The binder covers one face of the target where the edges of several strands meet the loops that join them. The middle of this patch is small and greasy, built from alanine, valine and phenylalanine. Around it lies a more polar rim of serines, histidines, an aspartate and two arginines. The target is a CopC domain-containing protein from Rhodopila, and the binder is a 63-residue minibinder that lays two helices across the patch. All structures and binding effects described here were computed, not measured, so whether any of these designs really binds is unknown.

Target sequence: MTANGWRVGRRQLGGGTLAAILMIGLGAGDAFSLQIRDTSPRANAVIHGRHAAFVLRFDGPVDHIRSRMEIVQSGKVIHVLVPREDSAPNVLFASGETPPPGQYTLHWQVRAEQGSVVSEGDLPFSVQQ

Starting binder sequence: PPPPLSEEDIRRAREYAYYIRLLIRNARRGGEAARRAARNLLRRIREEGNPRFFREFIRLLAA

Co-folded model of the target and the binder:
Amino acid sequence: MTANGWRVGRRQLGGGTLAAILMIGLGAGDAFSLQIRDTSPRANAVIHGRHAAFVLRFDGPVDHIRSRMEIVQSGKVIHVLVPREDSAPNVLFASGETPPPGQYTLHWQVRAEQGSVVSEGDLPFSVQQ
Amino acid sequence: PPPPLSEEDIRRAREYAYYIRLLIRNARRGGEAARRAARNLLRRIREEGNPRFFREFIRLLAA
């Protein structure tokens, strides 16, 4: 096998069927649900230091201005984080002062860049010195 | 030679160094989101196209 020896199974006669399945998937419109794909920190992370950054990566482009990120404790919003407008199209990125030691949730509400899709969720975390 | 950095440029370079440190810290705990965000921010810093600005950012990041 050469360095590019991955001649992807040159006999790809079955590929047409998979392409049809992919076309159906594209038409299904799950891109309209705007699902979260990755976070930093991860759920239930422990945050240290005076300042923290939160990165949320989605499966489609987001509206950085109309989306929201909020630190919540005991059902009360204690801090609003303003997403940066210059992050990647599918990423909400904000930072802020770390709240006092305790248990928190980052509540996020993401709006798609185009259309009316809105999704929301919670990212639990804690703060320690 | 390019002009000296303004006070605003210095504040921006400090802000970028601050964000990069936070993202690196997040990335050390795992997760591709922080690494991707750091790469994007570094790309934007290079796109400033100002060698003095980039040098100031690197100096602040190393401090």

In the starting model, helix 1 of the binder did most of the work. Its E15 formed a salt bridge with the target's R84, Y18 and L22 sat against H51, and Y19 and L23 covered F93. R25 and N26 reached polar groups on H48, H51, S40 and A53. Helix 2 added A33, close to D38, T39 and V55, along with A37 against V55 and R44 against D86. One blemish was the binder's R36, which lay near the target's R57, two positive charges side by side.

Each mutant below is compared with the template, meaning the best design up to that point.

### Trial 1: A33V and A34L

The first mutant enlarged two neighboring alanines at the start of helix 2. It was strongly disfavored by the calculation, and the template stayed as it was. A33 had rested on the target's D38, T39 and V55, with its backbone hydrogen-bonded to D38, while A34 only grazed S40. The mutant's placement on the target was too uncertain for its new contacts to be read. Added bulk at one or both sites may have been hard to fit, but the pair cannot be separated.

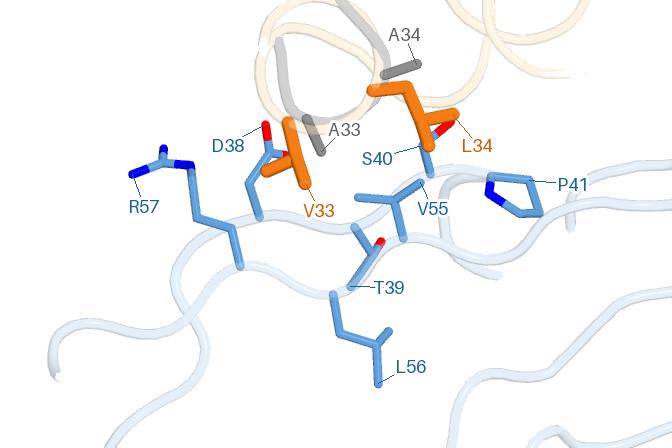
A33V and A34L laid onto the earlier design's pose, with the old side chains gray, the new ones orange and the target's D38, T39, S40, P41, V55, L56 and R57 blue. The close-ups each come from a single predicted structure, whose polar contacts are dashed; the text counts only contacts that most of the models share.

### Trial 2: E15R

This mutation reversed the charge at position 15 on helix 1. The mutant was much less likely to bind, by the model, and was dropped. E15 had made the template's only salt bridge with the target's R84. An arginine there would set positive against positive, with no binder acid on hand to offset it, which probably explains why the model found no dependable placement.

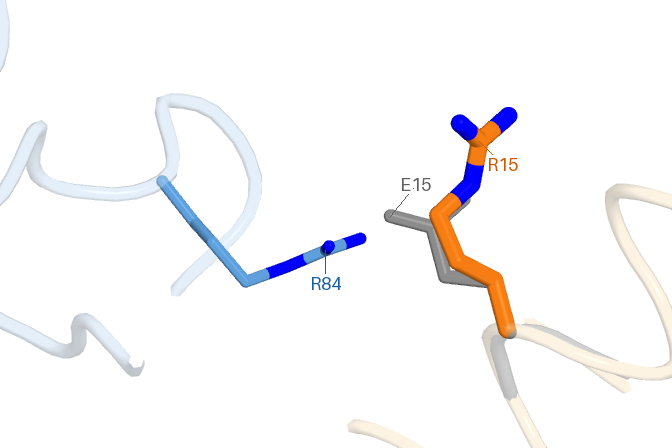
E15R laid onto the earlier design's pose, beside the target's R84.

### Trial 3: E32V and A34L

Here a charged residue of helix 2 became a valine, and A34 again became a leucine. The modelled interface deteriorated badly, and the template was kept. Neither original residue did much: E32 lay at the fringe of the target's D38, and A34 at the fringe of S40. Once more the mutant had no trustworthy pose. A34L was present in both failed pairs, which makes it a suspect, but it was never tried alone.

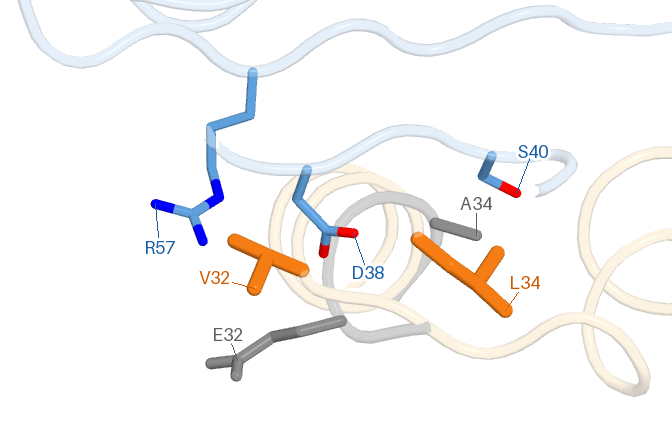
E32V and A34L laid onto the earlier design's pose, with the target's D38, S40 and R57.

### Trial 4: Y18L and A33L

One leucine replaced a tyrosine on helix 1, and another replaced an alanine on helix 2. The pair was predicted to improve binding, and the mutant became the new template. L18 still covered the target's H51 but gave up the tyrosine's hydrogen bond to it. L33 spread over D38, T39, S40, V55 and R57, a wider footprint than the alanine's, although the backbone hydrogen bond to D38 was gone. R36 also no longer crowded R57. The larger nonpolar surface of L33 is a plausible source of the gain, but the two mutations came together and share the credit.

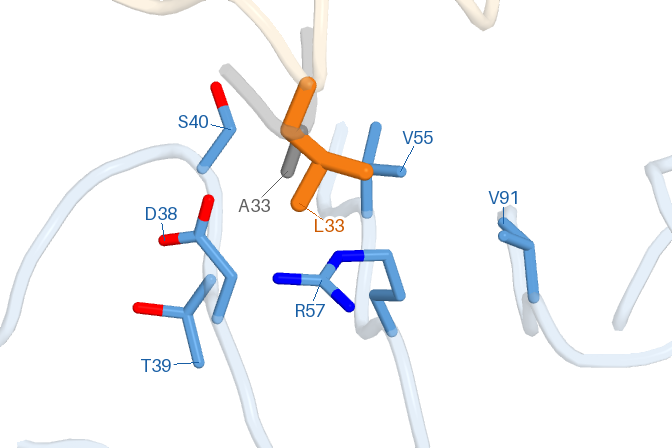
A33L, with the target's D38, T39, S40, V55, R57 and V91.

### Trial 5: Y19A and R44D

This mutant cut a tyrosine on helix 1 down to alanine and turned an arginine on helix 2 into an acid. It was heavily disfavored by the calculation, so the template stood. Y19 had covered the target's R84, F93 and S95 and hydrogen-bonded to S95. R44 had lain against D86, its side chain bonded to that residue's backbone. The mutant's pose could not be trusted. Placing an acid near the target's own acidic D86 may have hurt, as may the loss of the tyrosine, and nothing here tells them apart.

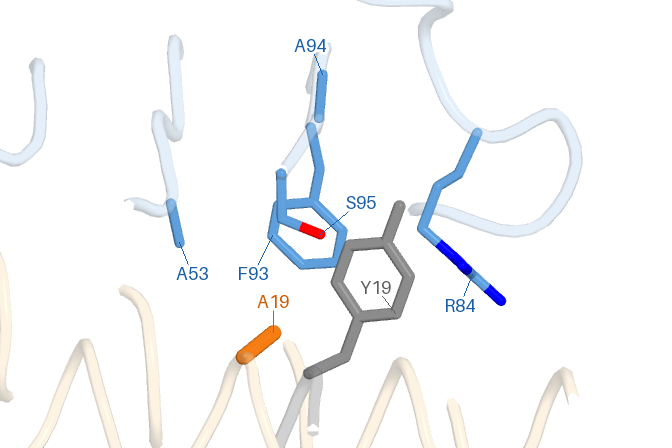
Y19A, with the target's A53, R84, F93, A94 and S95.

### Trial 6: N26Q

Position 26 of helix 1 kept its amide group but gained one carbon of length. The mutant was predicted to impair binding, and it was not carried forward. Oddly, Q26 kept both of the asparagine's hydrogen bonds, to the target's S40 and to the backbone of A53, and even added packing on A53. Elsewhere, R25 lost its bond to the backbone of H48, R36 drifted back toward R57, and N40 picked up contact with A88. These mixed changes do not clearly explain the drop.

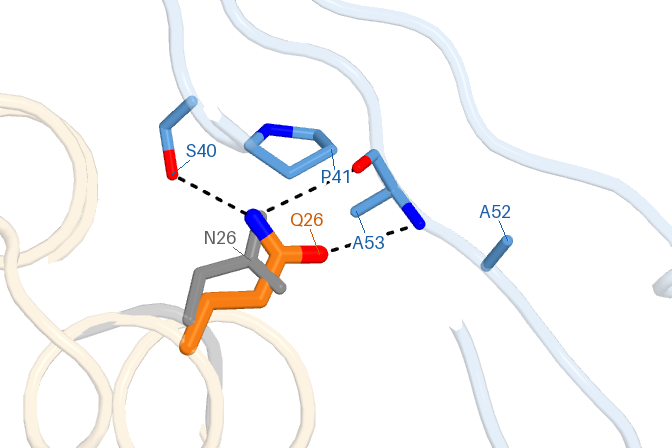
N26Q, with the target's S40, P41, A52 and A53.

### Trial 7: N40Y

A small polar residue on helix 2 was swapped for a large aromatic one. The modelled interface improved, and Y40 joined the template. N40 had hydrogen-bonded to the backbone of the target's D86. Y40 gave that up and lay across S87 and A88 in the neighboring loop. Since this was a single mutation, the gain belongs to it, and the broad aromatic ring probably covered the loop better than the asparagine could.

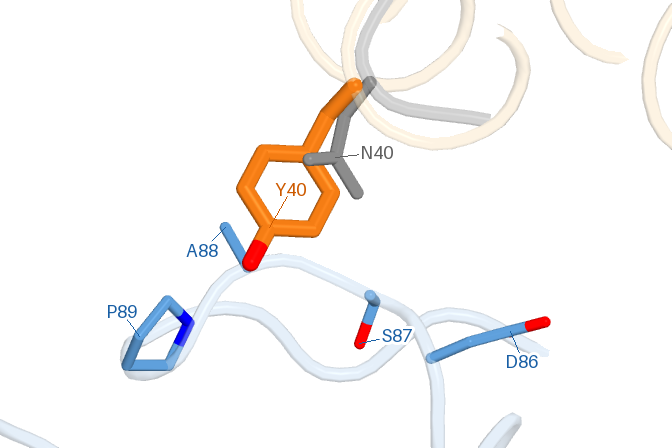
N40Y, with the target's D86, S87, A88 and P89.

### Trial 8: R36E

This mutation flipped a positive charge on helix 2 to a negative one. The calculation saw no real difference, and the template was left alone. R36 had no lasting contact with the target at this stage, whereas E36 formed a salt bridge with R57. That looks like a gain on paper, but a charge pair at a surface must give up water to form, which may have cancelled the benefit.

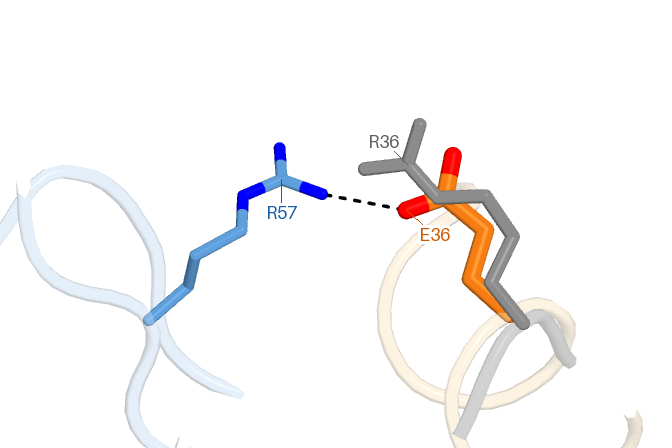
R36E, with the target's R57.

### Trial 9: R25G

Here a long charged side chain on helix 1 was removed altogether. The mutant was about as likely to bind as the template, by the model, and was not adopted. R25 had made hydrogen bonds to the backbone of the target's H48 and H51, and G25 touched nothing steadily. Y16 also lost its packing on R84. That so much could go at so little predicted cost suggests the arginine's bonds were worth little overall.

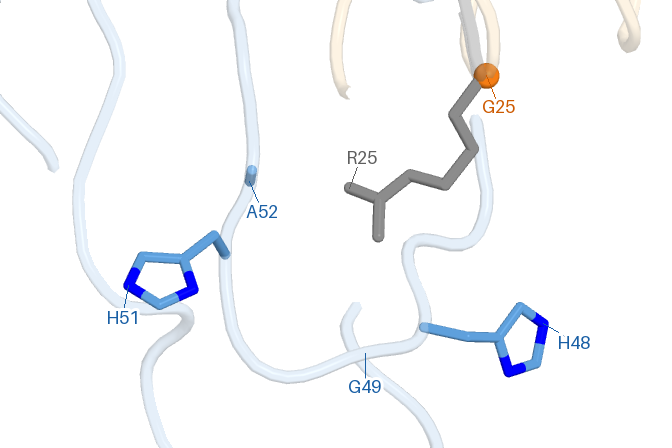
R25G, with the target's H48, G49, H51 and A52.

### Trial 10: L33D

The leucine on helix 2 was replaced by an aspartate. This was strongly disfavored by the calculation, and L33 stayed. The leucine had been spread over the target's D38, T39, S40, V55 and R57. With D33, no reliable pose emerged. An acid offers no greasy surface for V55 and would sit near the acidic D38, a likely reason for the failure even with R57 close by.

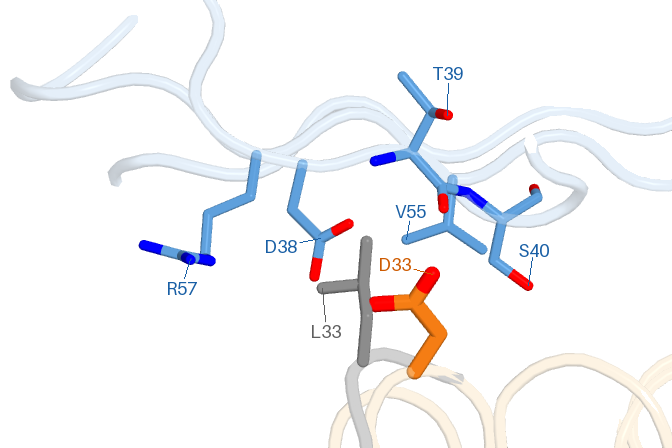
L33D laid onto the earlier design's pose, with the target's D38, T39, S40, V55 and R57.

### Trial 11: Y40M

Position 40 was changed again, from tyrosine to the nonpolar but non-aromatic methionine. The mutant was far less likely to bind, by the model, so the tyrosine remained. Y40 had rested firmly on the target's S87 and A88, while M40 made only glancing contact with D86 and A88. On helix 1, Y16 also lost its packing on R84. Greasiness alone seems not to be enough here, and the flat ring probably matters.

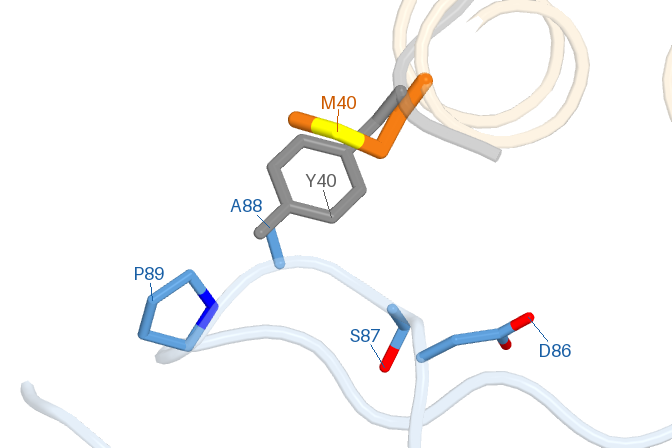
Y40M, with the target's D86, S87, A88 and P89.

### Trial 12: Y19D

On helix 1, a large aromatic residue gave way to a small acid. The change was favored by the calculation, and D19 entered the template. Y19 had covered the target's R84, F93 and S95 and hydrogen-bonded to S95. D19 kept that hydrogen bond and its contact with F93, and replaced packing on R84 with a salt bridge. L41 on helix 2 now reached R84 and F93 as well. Opposite charges meeting at R84 are the likeliest reason for the gain.

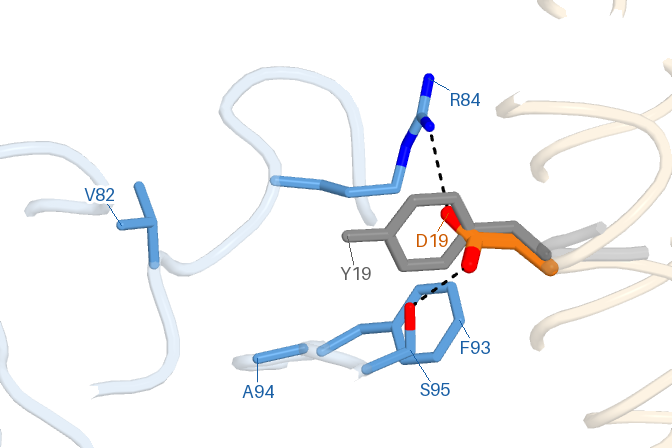
Y19D, with the target's V82, R84, F93, A94 and S95.

### Trial 13: E15R

The charge reversal at position 15 was tried again, now on a template carrying D19. This time the prediction hardly moved, and E15 was kept. In this template E15 only skimmed the target's R84. R15 sat near R84 with a matching charge, but it also hydrogen-bonded to both the side chain and the backbone of S95. With D19 now balancing R84, a second arginine nearby may simply have been easier to tolerate.

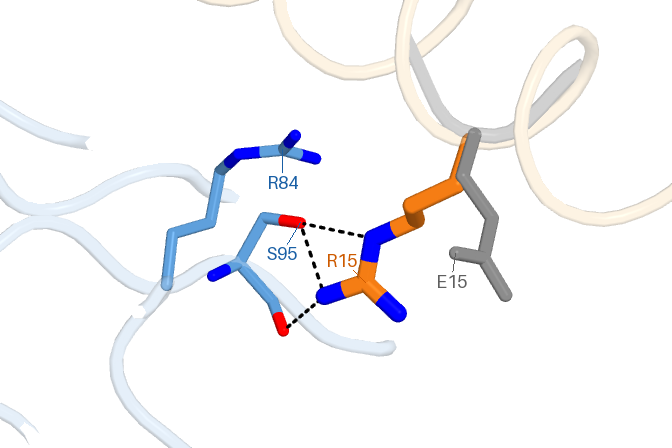
E15R, with the target's R84 and S95.

### Trial 14: G31S

This mutation gave a side chain to a glycine in the loop between the binder's helices. It was neither favored nor disfavored by the calculation, and the template did not change. G31 had no steady partner on the target, while S31 formed a hydrogen bond to S40. At the same time L33 lost its packing on S40, so one contact may have paid for the other.

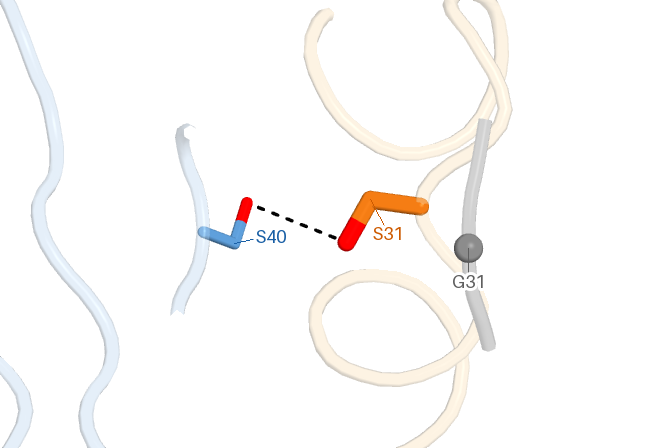
G31S, with the target's S40.

### Trial 15: N26Q and A37N

The longer amide returned at position 26, paired with a polar asparagine in place of A37 on helix 2. Together they were predicted to impair binding, and neither was kept. Q26 held on to the target's S40 and A53 and gained packing on A53. N37 lay against V55 and F93, where A37 had only brushed V55. Other contacts slipped: R25 with H48, Y40 with P89 and L41 with D86. A polar group facing greasy V55 and F93 is a poor match and may have contributed, but the pair does not isolate it.

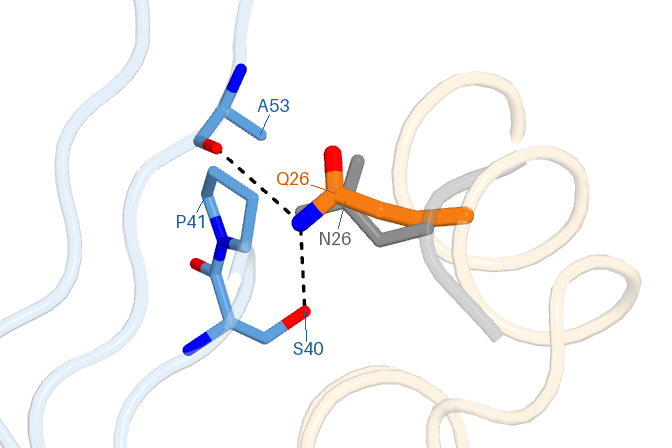
N26Q, with the target's S40, P41 and A53.

### Trial 16: Y16K

A tyrosine on helix 1 was exchanged for a lysine. The modelled interface deteriorated sharply, and Y16 stayed. It had hydrogen-bonded to the target's R84 and D86 and packed on R84. The lysine left the model without a dependable pose. A positive charge next to R84 would be unwelcome, which probably outweighed any attraction to D86.

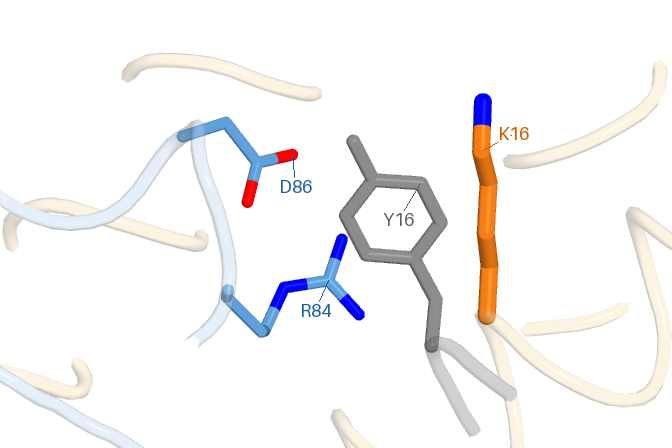
Y16K laid onto the earlier design's pose, with the target's R84 and D86.

### Trial 17: L22E

In the middle of helix 1, a leucine became a glutamate. The mutant was much less likely to bind, by the model, and was rejected. L22 had packed on the target's H51 and A53, and E22 still lay over H51, A52 and A53. Around it, R25 lost its bonds to H48 and H51, and N26 lost its bond to the backbone of A53, while D19 gained one to H51 and A37 moved onto V55. Burying a charge against alanines is costly, which probably explains more than the count of neighbors does.

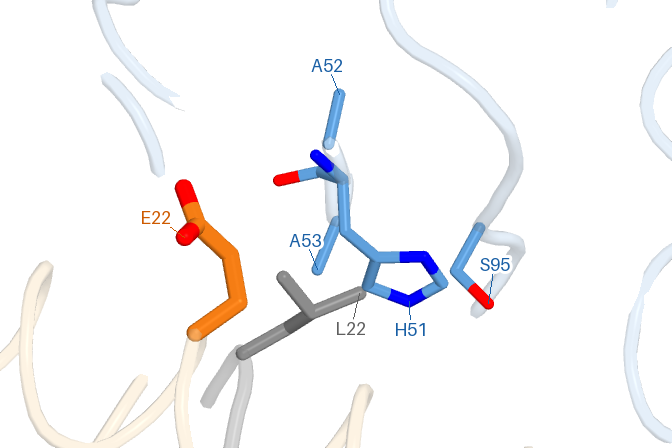
L22E, with the target's H51, A52, A53 and S95.

### Trial 18: L22F

The same position was then given a larger, aromatic side chain. This too was strongly disfavored by the calculation, and L22 remained. F22 kept its contact with the target's H51 but lost A53. N26 let go of S40 and R25 of H48, although A37 gained V55. F22 is nonpolar like leucine, so size or shape is the likelier problem: the ring may be too bulky for this spot.

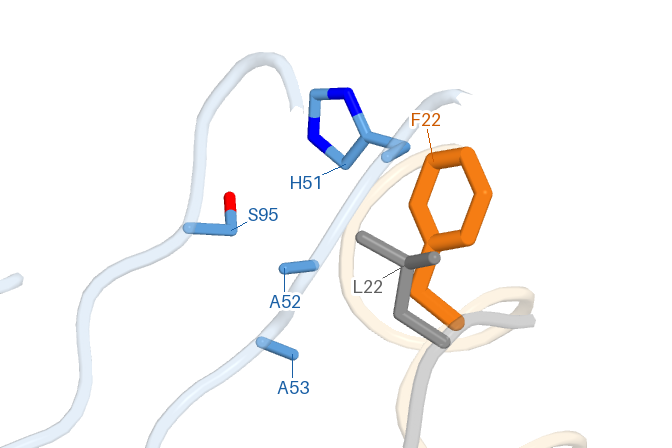
L22F, with the target's H51, A52, A53 and S95.

### Trial 19: E15R and N26Q

Two mutations already seen separately were combined on helix 1. The pair made no clear difference to predicted binding, and the template was retained. R15 faced the target's R84 with a like charge, this time without bonds to S95. Q26 kept its hydrogen bond to S40 and packed on A53, but lost the bond to that residue's backbone, and R25 lost both of its own. The contacts look poorer than the template's, and they do not explain why the prediction held steady.

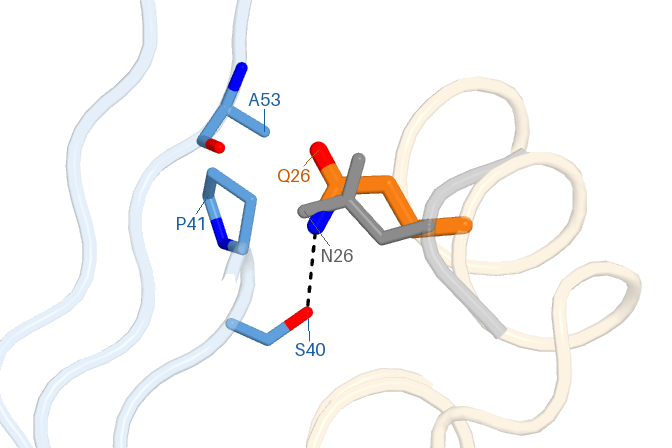
N26Q, with the target's S40, P41 and A53.

### The final design

The best design was the template that came out of trial 12. It carries Y18L, A33L, N40Y and Y19D, and it is predicted to bind far better than the starting binder, with a confidently modelled interface.

Final binder sequence: PPPPLSEEDIRRAREYALDIRLLIRNARRGGELARRAARYLLRRIREEGNPRFFREFIRLLAA

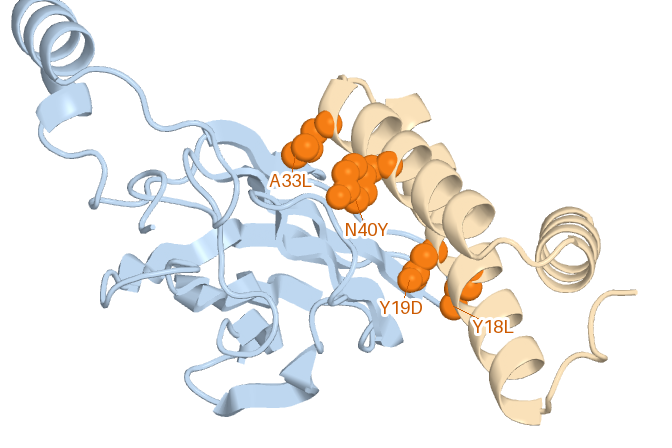
The whole final complex, with the target pale blue, the binder pale orange and the side chains that differ from the start shown as orange spheres.

### What this target wants from a binder

The predictions favor a binder that matches the greasy middle of the patch with well-fitted nonpolar side chains and answers the charged rim with the opposite charge.

At the center, position 22 wants leucine against the target's H51 and A53. Both a charged and a bulkier aromatic replacement were predicted to do great harm. Position 33 wants leucine too, spread from D38 to V55 and R57. An acid there was strongly disfavored, though the leucine's own gain arrived together with Y18L. L23, against F93, was never varied, so its importance is only presumed.

Around the target's R84, the model favors an acid at position 19, which did better than tyrosine, and a tyrosine at position 16, where lysine failed. Extra positive charge nearby is risky: arginine at position 15 was badly disfavored before D19 was present and made little difference afterwards.

Over the loop of S87 and A88, position 40 wants tyrosine. It did better than asparagine and far better than methionine. R44, beside D86, is worth keeping, but the only evidence is a failed double mutant.

At position 26, asparagine is the safer choice. Glutamine was predicted to be worse alone and alongside A37N, yet neutral alongside E15R. Positions 25, 31 and 36 appear forgiving, and new polar contacts at 31 and 36 brought no predicted gain. Leucine at position 34 is best avoided, with some doubt, since it was tried only in pairs that failed.

The broader lesson is that a longer list of contacts did not reliably mean a better prediction. What the model rewarded was the right kind of side chain in the right place.